# Designing a minibinder against ribosomal protein eL22

The target is eL22, a protein of the large ribosomal subunit, from Carpediemonas membranifera. Its binding site spans helices, strands and loops, and sets aromatic residues among many lysines and arginines. The binder is a 93-residue miniprotein. All target–binder complexes here are computer models, and every outcome is a prediction rather than a measurement.

Target sequence: MSKATKFVVDCMQPIRDEIFEISDFHQYLIEHFKVGKNGKAGQLGDDVTIKMEKYSVIIVSKDAFAKRYLKYLAAKFLKKNDLRDYLRIVANAKNSYQLRYYSVDEETEEQE

Starting binder: GWTRAEIREAVEFAKIFTLDSEPGEEEITEEEVSVEWELVDNGNALRLVATDIYGTWTFILRKLEEENTFFVRVTDPNGEVTEMTVKLDIEPD

At the start, the binder's first helix lies against target Phe65, Arg68, Lys71 and Tyr72, while its fifth strand and the following loop run past target Tyr69 toward Lys80. Each trial changes binder residues in the running best and is compared with that design.

## Trial 1: Ser21Gln, Glu30Gln and Lys87Met

With Ser21Gln, Glu30Gln and Lys87Met, predicted binding is essentially unchanged, and the starting design stays. In the loops, Gln21 only grazes the target, as serine did, and neutral Gln30 loses the salt bridge to target Arg84. On the fifth strand, Met87 keeps the backbone hydrogen bond to target Tyr69 and adds contact with His32 and Lys34. Gains and losses may cancel.

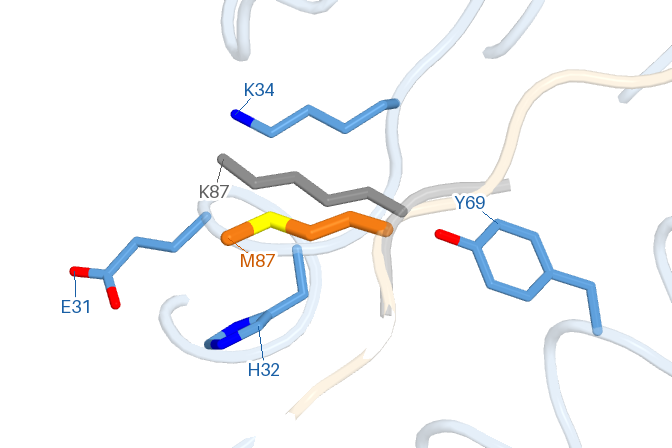
Lys87Met near target His32, Lys34 and Tyr69, with the old side chain gray, the new one orange and target residues blue. Only one of the repeated predictions is pictured each time, with dashes for its possible hydrogen bonds; the discussion ignores those that don't recur across predictions.

## Trial 2: Asp89Asn

Asp89Asn ranks worse and is dropped. In the loop after the fifth strand, Asp89 forms a salt bridge with target Lys80 and a hydrogen bond with Tyr28, and rests against His32. Asparagine, similar in size but uncharged, loses these interactions, suggesting that the carboxylate matters here.

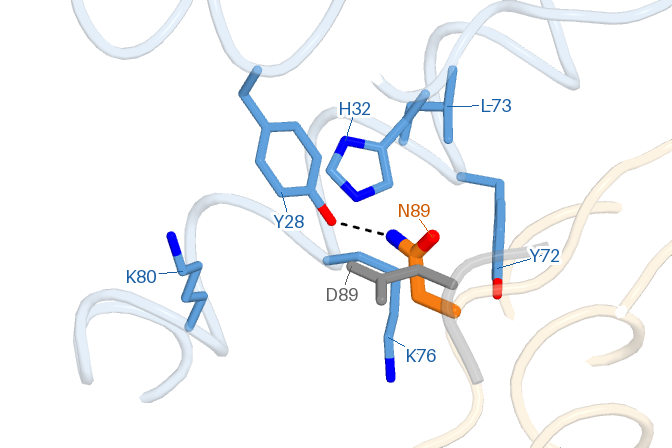
Asp89Asn beside target Tyr28, His32, Lys76 and Lys80.

## Trial 3: Ile16Tyr and Asp89Phe

Together, Ile16Tyr and Asp89Phe give a predicted loss and are not kept. Tyr16, on the first helix, trades contact with target Lys71 for a hydrogen bond to Arg84. Phe89 touches target His32 and Leu73 but cannot replace the polar links to Tyr28 and Lys80. The binder also settles in a different position, and either bulky ring could be responsible.

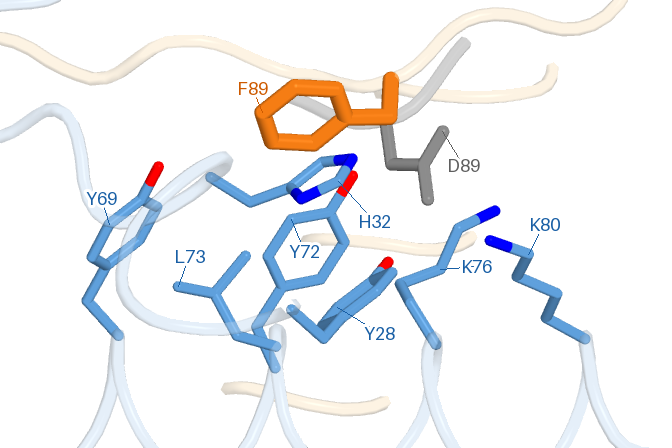
Asp89Phe among target Tyr28, His32, Leu73 and Lys80.

## Trial 4: Asp20Pro and Thr82Ser

Asp20Pro with Thr82Ser improves predicted binding and becomes the running best. Asp20, in the loop after the first helix, only brushes the target, whereas Pro20 makes a backbone hydrogen bond to target Lys71. Its neighbours Leu19 and Ser21 gain contacts with target Arg68 and Tyr97, respectively. Ser82, on the fifth strand, touches target Phe65 as threonine did. Proline may hold the loop in a useful shape, although neither change is tested alone.

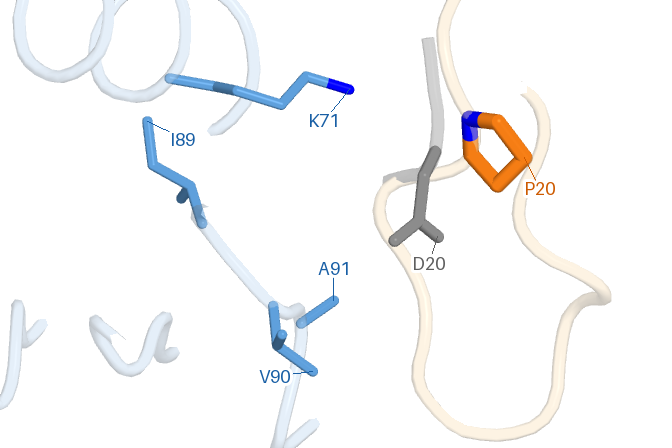
Asp20Pro near target Lys71, Ile89, Val90 and Ala91.

## Trial 5: Met84Ala

Met84Ala is predicted to boost binding and is carried forward. Both side chains touch target Phe65 from the fifth strand. With alanine, binder Phe13 reaches that ring while Trp57 and Ser82 lose it, and Ser21 switches its hydrogen bonding from target Arg68 to Lys71 and Tyr97. Removing the long methionine may let the surfaces fit together more comfortably.

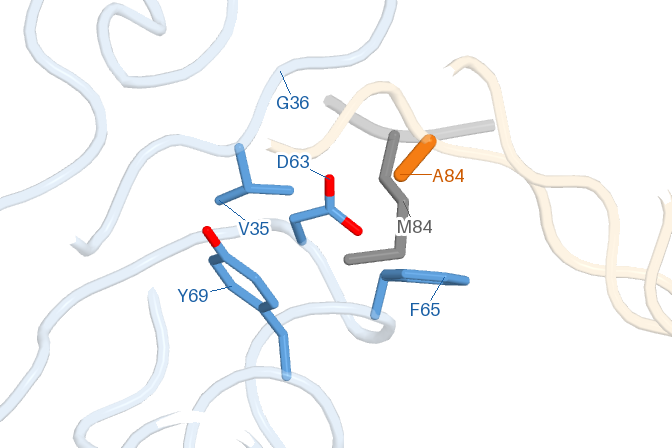
Met84Ala beside target Val35, Phe65 and Tyr69.

## Trial 6: Asp89Glu

Asp89Glu reduces predicted binding, so aspartate stays. Glutamate hydrogen-bonds to target His32 but loses the links to Tyr28 and Lys80, and binder Lys87 loses its backbone pairing with target Lys34. Charge alone appears insufficient, since one extra methylene seems to misplace the carboxylate.

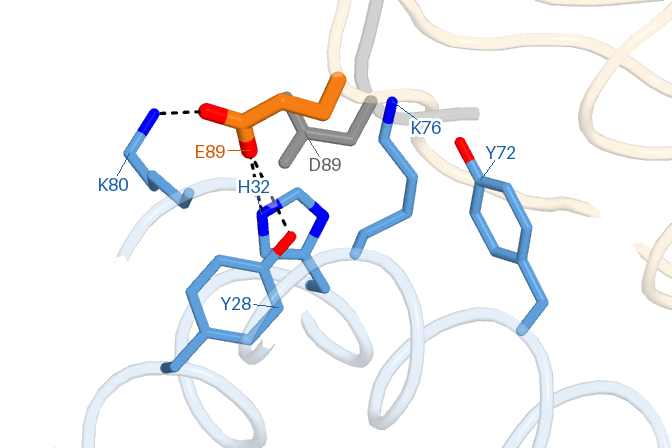
Asp89Glu with target Tyr28, His32 and Lys80.

## Trial 7: Lys87Gln

Lys87Gln ranks about level with the running best and is not adopted. Glutamine preserves the contact with target Lys34 and the backbone hydrogen bonds to Lys34 and Tyr69. This strand position seems to work mainly through its main chain.

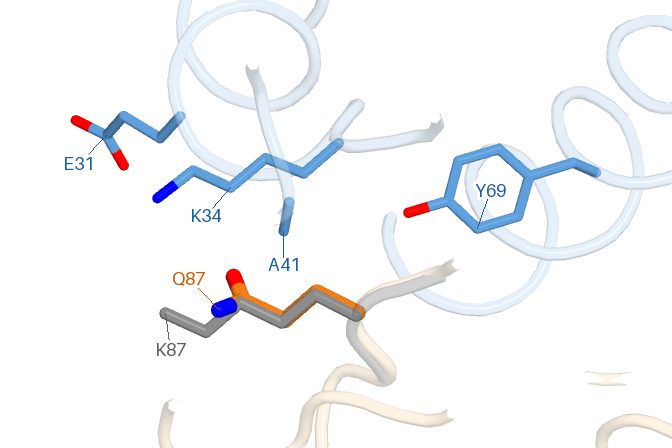
Lys87Gln near target Lys34 and Tyr69.

## Trial 8: Thr29Glu

Thr29Glu leaves predicted binding unchanged and is set aside. Thr29 sits in a loop with no stable hold on the target, and glutamate only just reaches target Tyr102. Binder Glu27 gains contact with target Val90, without evident benefit.

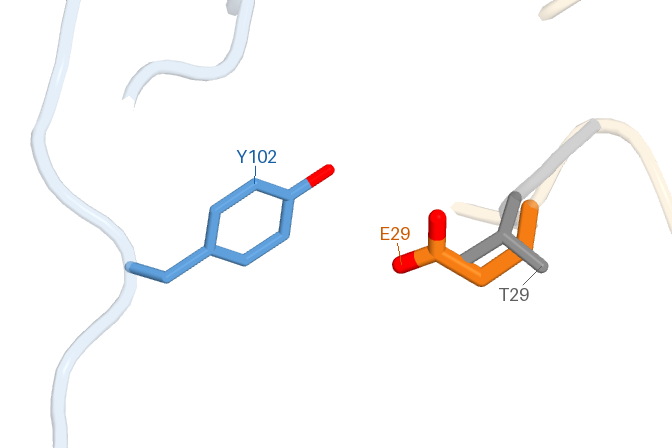
Thr29Glu and target Tyr102.

## Trial 9: Phe13Met, Phe17Ile and Glu30Asp

Phe13Met, Phe17Ile and Glu30Asp bring a large predicted loss and are discarded. On the first helix, Met13 keeps target Tyr72 but loses Phe65, while Ile17 still touches Phe65 and Arg68. Asp30 retains the salt bridge to target Arg84, and binder Ser21 no longer lies against target Arg68 and Tyr97. The phenylalanines plausibly cover this aromatic patch better than aliphatic chains do, but the blame cannot be divided.

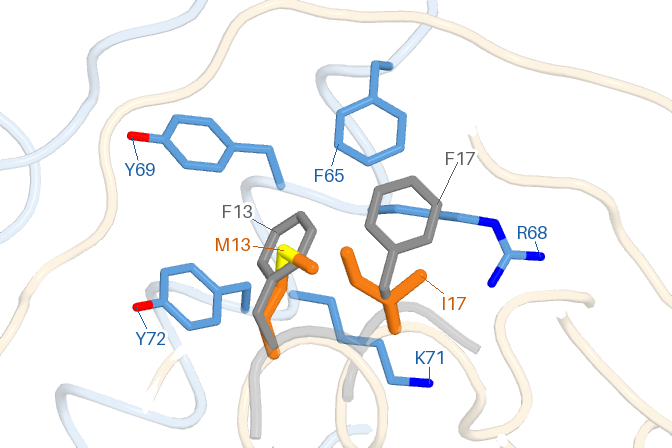
Phe17Ile and Phe13Met against target Phe65, Arg68 and Tyr72.

## Trial 10: Thr29Glu and Leu64Gln

Predicted binding holds steady with Thr29Glu and Leu64Gln, and neither is kept. Glu29 now rests against target Tyr102, while loop position 64 only skims target Gly39 as either leucine or glutamine. These peripheral contacts appear to count for little.

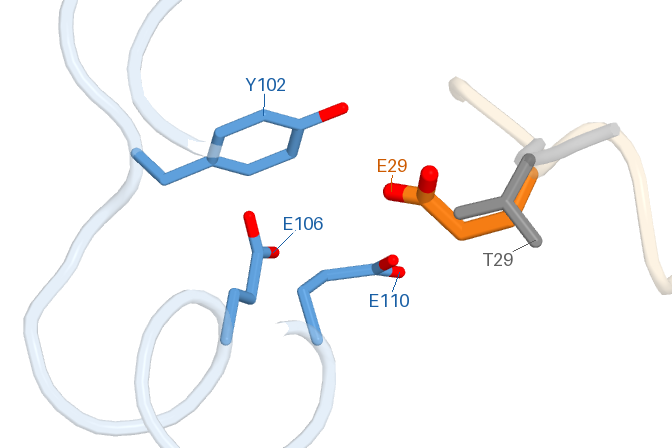
Thr29Glu near target Tyr102, Glu106 and Glu110.

## Trial 11: Thr29Glu and Val40Leu

Pairing Thr29Glu with Val40Leu makes no clear predicted difference, so the running best stands. Glu29 gains a hydrogen bond to target Tyr102, while position 40, on the first strand, stays clear of the interface. An added hydrogen bond evidently need not improve the ranking.

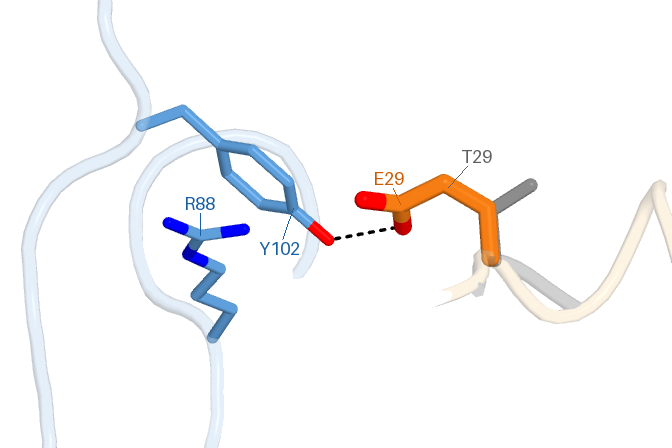
Thr29Glu with target Arg88 and Tyr102.

## Trial 12: Val40Leu

Val40Leu alone ranks about the same and is left out. Neither side chain engages the target, which fits the neutral result.

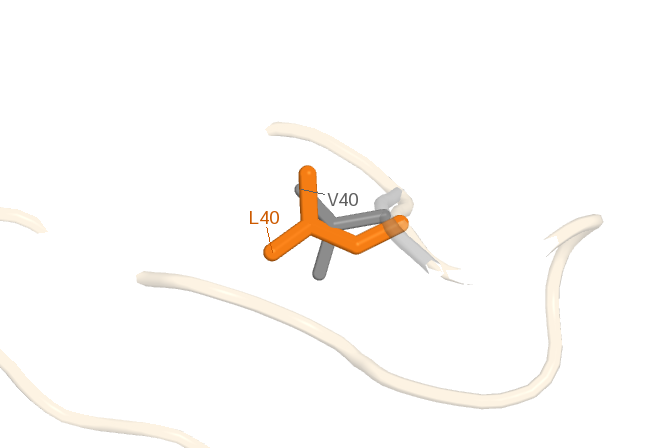
Val40Leu, with no target residue close enough to draw.

## Trial 13: Phe17Leu, Glu83Met and Asp89Ala

Phe17Leu, Glu83Met and Asp89Ala are predicted to diminish binding sharply and are rejected. Leu17 still meets target Phe65 and Arg68, and strand position 83 loses only a marginal contact with Phe65. Ala89 gives up target Tyr28, His32 and Lys80. Earlier trials make the missing aspartate a likely contributor, and removing the ring at position 17 may add to the cost.

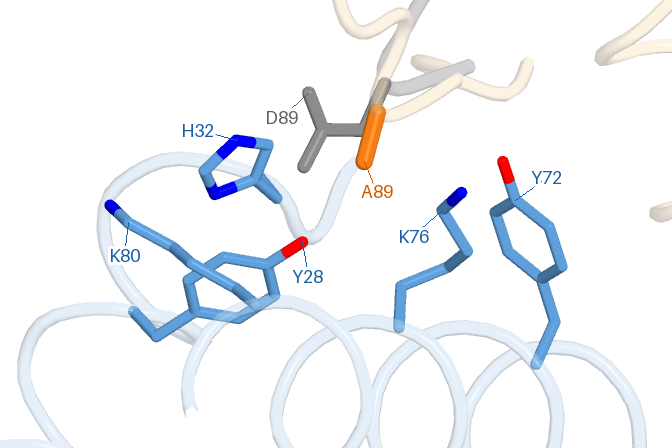
Asp89Ala beside target Tyr28, His32 and Lys80.

## Trial 14: Glu26Pro, Thr29Glu and Asp52Asn

Glu26Pro, Thr29Glu and Asp52Asn yield a predicted gain, and all are carried forward. Loop positions 26 and 52 make no lasting target contact before or after, while Glu29 lies against target Tyr102 and hydrogen-bonds to it. Binder Glu27 gains a salt bridge to target Lys71 and contact with Arg88, although Ile16, Leu19 and Ser21 lose hydrogen bonds to that lysine. Because Thr29Glu alone was neutral, the gain probably needs at least one other change, perhaps through proline shaping the loop.

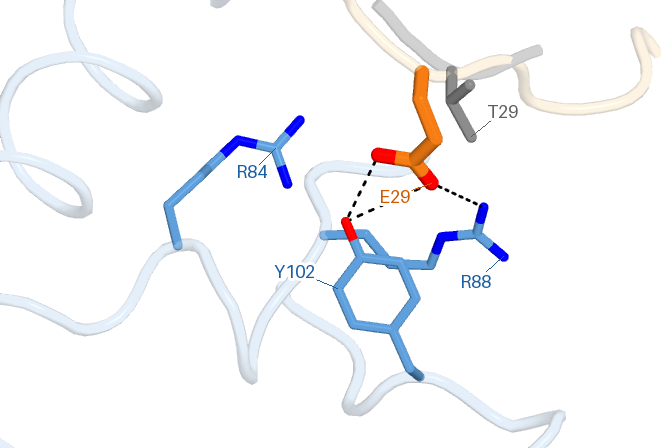
Thr29Glu near target Arg84, Arg88 and Tyr102.

## Trial 15: Phe17Glu and Ser82Val

Predicted binding is reduced by Phe17Glu with Ser82Val, and the pair is dropped. Glu17 adds a salt bridge to target Arg68, and Val82 keeps serine's contact with Phe65. However, binder Leu19 loses its backbone hydrogen bond to target Arg68, and Ser21 no longer rests against it. A charge pair may be a poor substitute for a ring beside target Phe65, though valine could also contribute.

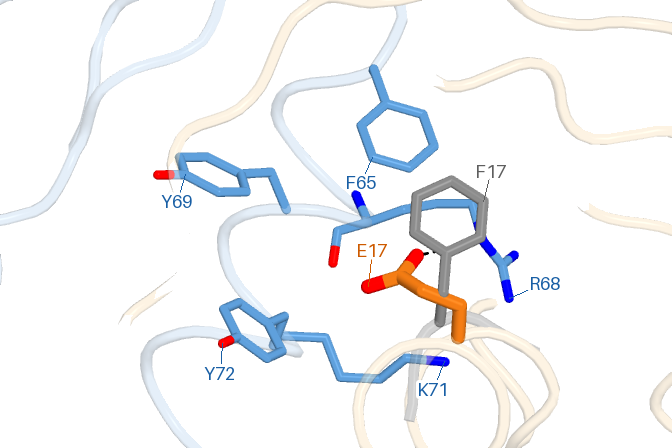
Phe17Glu facing target Phe65, Arg68 and Tyr69.

## Trial 16: Ile16Val

Ile16Val shows neither a predicted gain nor a loss, and isoleucine remains. The smaller branched side chain still reaches target Lys71, Tyr72 and Ala75. Binder Glu30 loses a salt bridge to target Lys79 at no apparent cost.

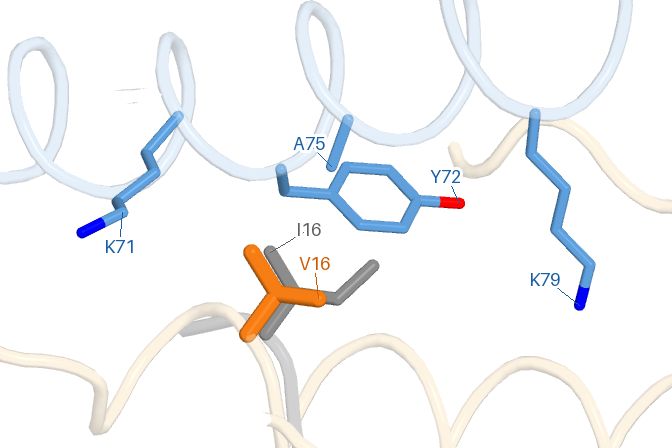
Ile16Val against target Lys71, Tyr72 and Ala75.

## Trial 17: Glu12Asp and Glu83Arg

With Glu12Asp and Glu83Arg, the design ranks much as before and is not retained. The shorter Asp12, on the first helix, loses the salt bridges to target Lys76 and Lys79, while Arg83 remains at the fringe of Phe65. These bridges appear dispensable, perhaps because water competes for them.

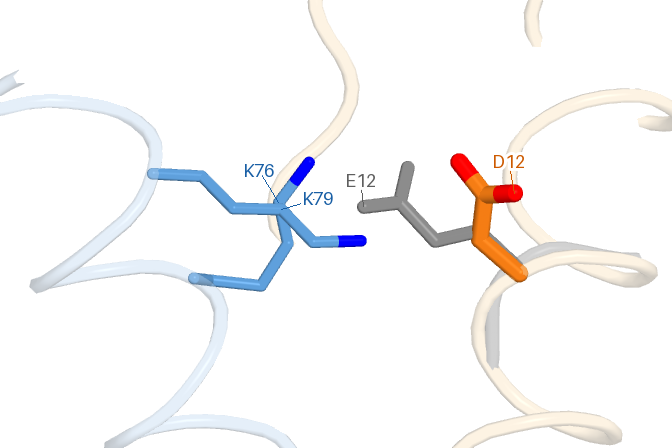
Glu12Asp near target Lys76 and Lys79.

## Trial 18: Leu19Glu, Glu27Gln and Glu91Gln

The combination of Leu19Glu, Glu27Gln and Glu91Gln ranks worse and is discarded. All lie in loops. Glu19 gains salt bridges to target Lys71 and Arg84, but Gln27 loses its bridge to Lys71, and Gln91 lets go of Lys80. Binder Glu29 also loses its close fit against target Tyr102. The new charge pairs apparently fail to make up for losing the original acids, the leucine, or both.

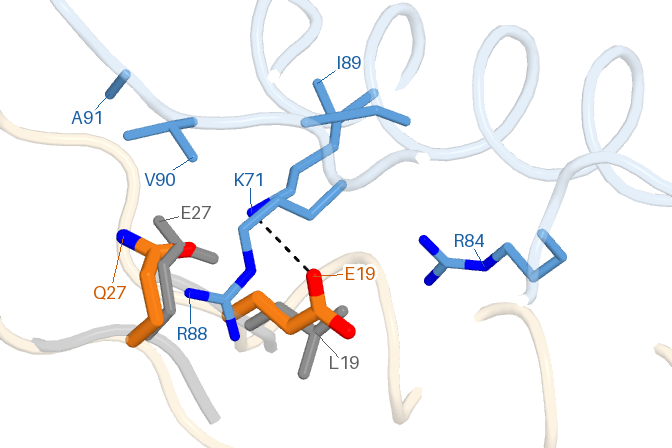
Glu27Gln and Leu19Glu near target Lys71, Arg84 and Arg88.

## Trial 19: Glu9His, Ile16Leu and Ala84Val

Glu9His, Ile16Leu and Ala84Val leave predicted binding about the same and are not adopted. His9, on the first helix, gives up the hydrogen bond to target Tyr72 and the salt bridge to Lys76. Leu16 keeps target Tyr72 and Ala75 while exchanging Lys71 for Lys76, and Val84 still touches Phe65. Binder Phe17 gains contact with target Tyr69, which may offset the losses.

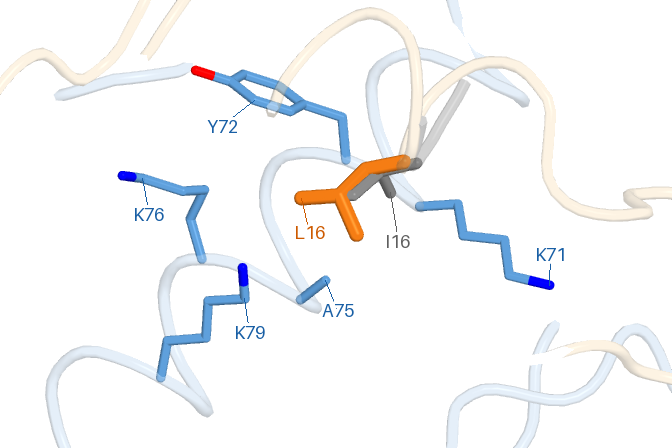
Ile16Leu among target Lys71, Tyr72, Ala75 and Lys76.

## The final design

The best design comes from trial 14 and carries Asp20Pro, Glu26Pro, Thr29Glu, Asp52Asn, Thr82Ser and Met84Ala. It ranks far better than the start, and its interface is predicted with confidence.

Final binder: GWTRAEIREAVEFAKIFTLPSEPGEPEIEEEEVSVEWELVDNGNALRLVATNIYGTWTFILRKLEEENTFFVRVTDPNGEVSEATVKLDIEPD

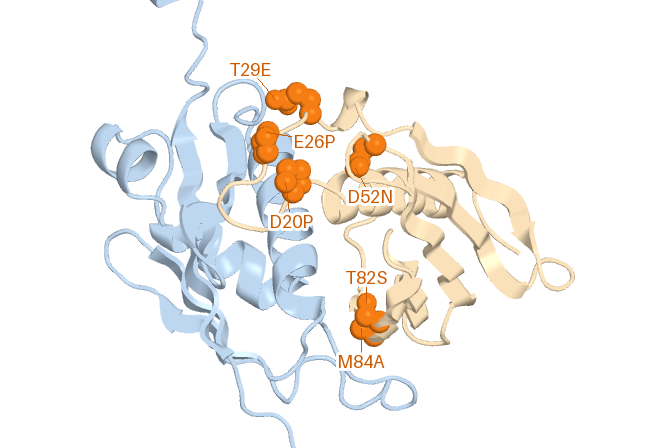
The final complex, with the target pale blue, the binder pale orange and side chains that differ from the start as orange spheres.

## What this target wants from a binder

The predictions favor a hydrophobic centre bordered by well-placed acids. Binder Phe13 and Phe17 cover target Tyr72, Phe65 and Arg68, and every design replacing either ranks worse, although always alongside other changes. Binder position 16 accepts isoleucine, valine or leucine. Position 84 favors alanine over methionine and appears to tolerate valine, while positions 85 and 87 pair through their backbones with target Gly36 and Lys34.

The clearest preference is aspartate at binder position 89, linking target Tyr28 and Lys80, where even asparagine and glutamate reduce predicted binding. Prolines at binder positions 20 and 26 accompany predicted gains, and Glu27 and Glu91 seem worth keeping opposite target Lys71 and Lys80. The salt bridges from binder Glu9 and Glu12 appear less important.

The models argue against replacing Asp89, giving up the helix's aromatic rings or putting a long side chain at position 84. They also give little reason to add a salt bridge or peripheral hydrogen bond for its own sake.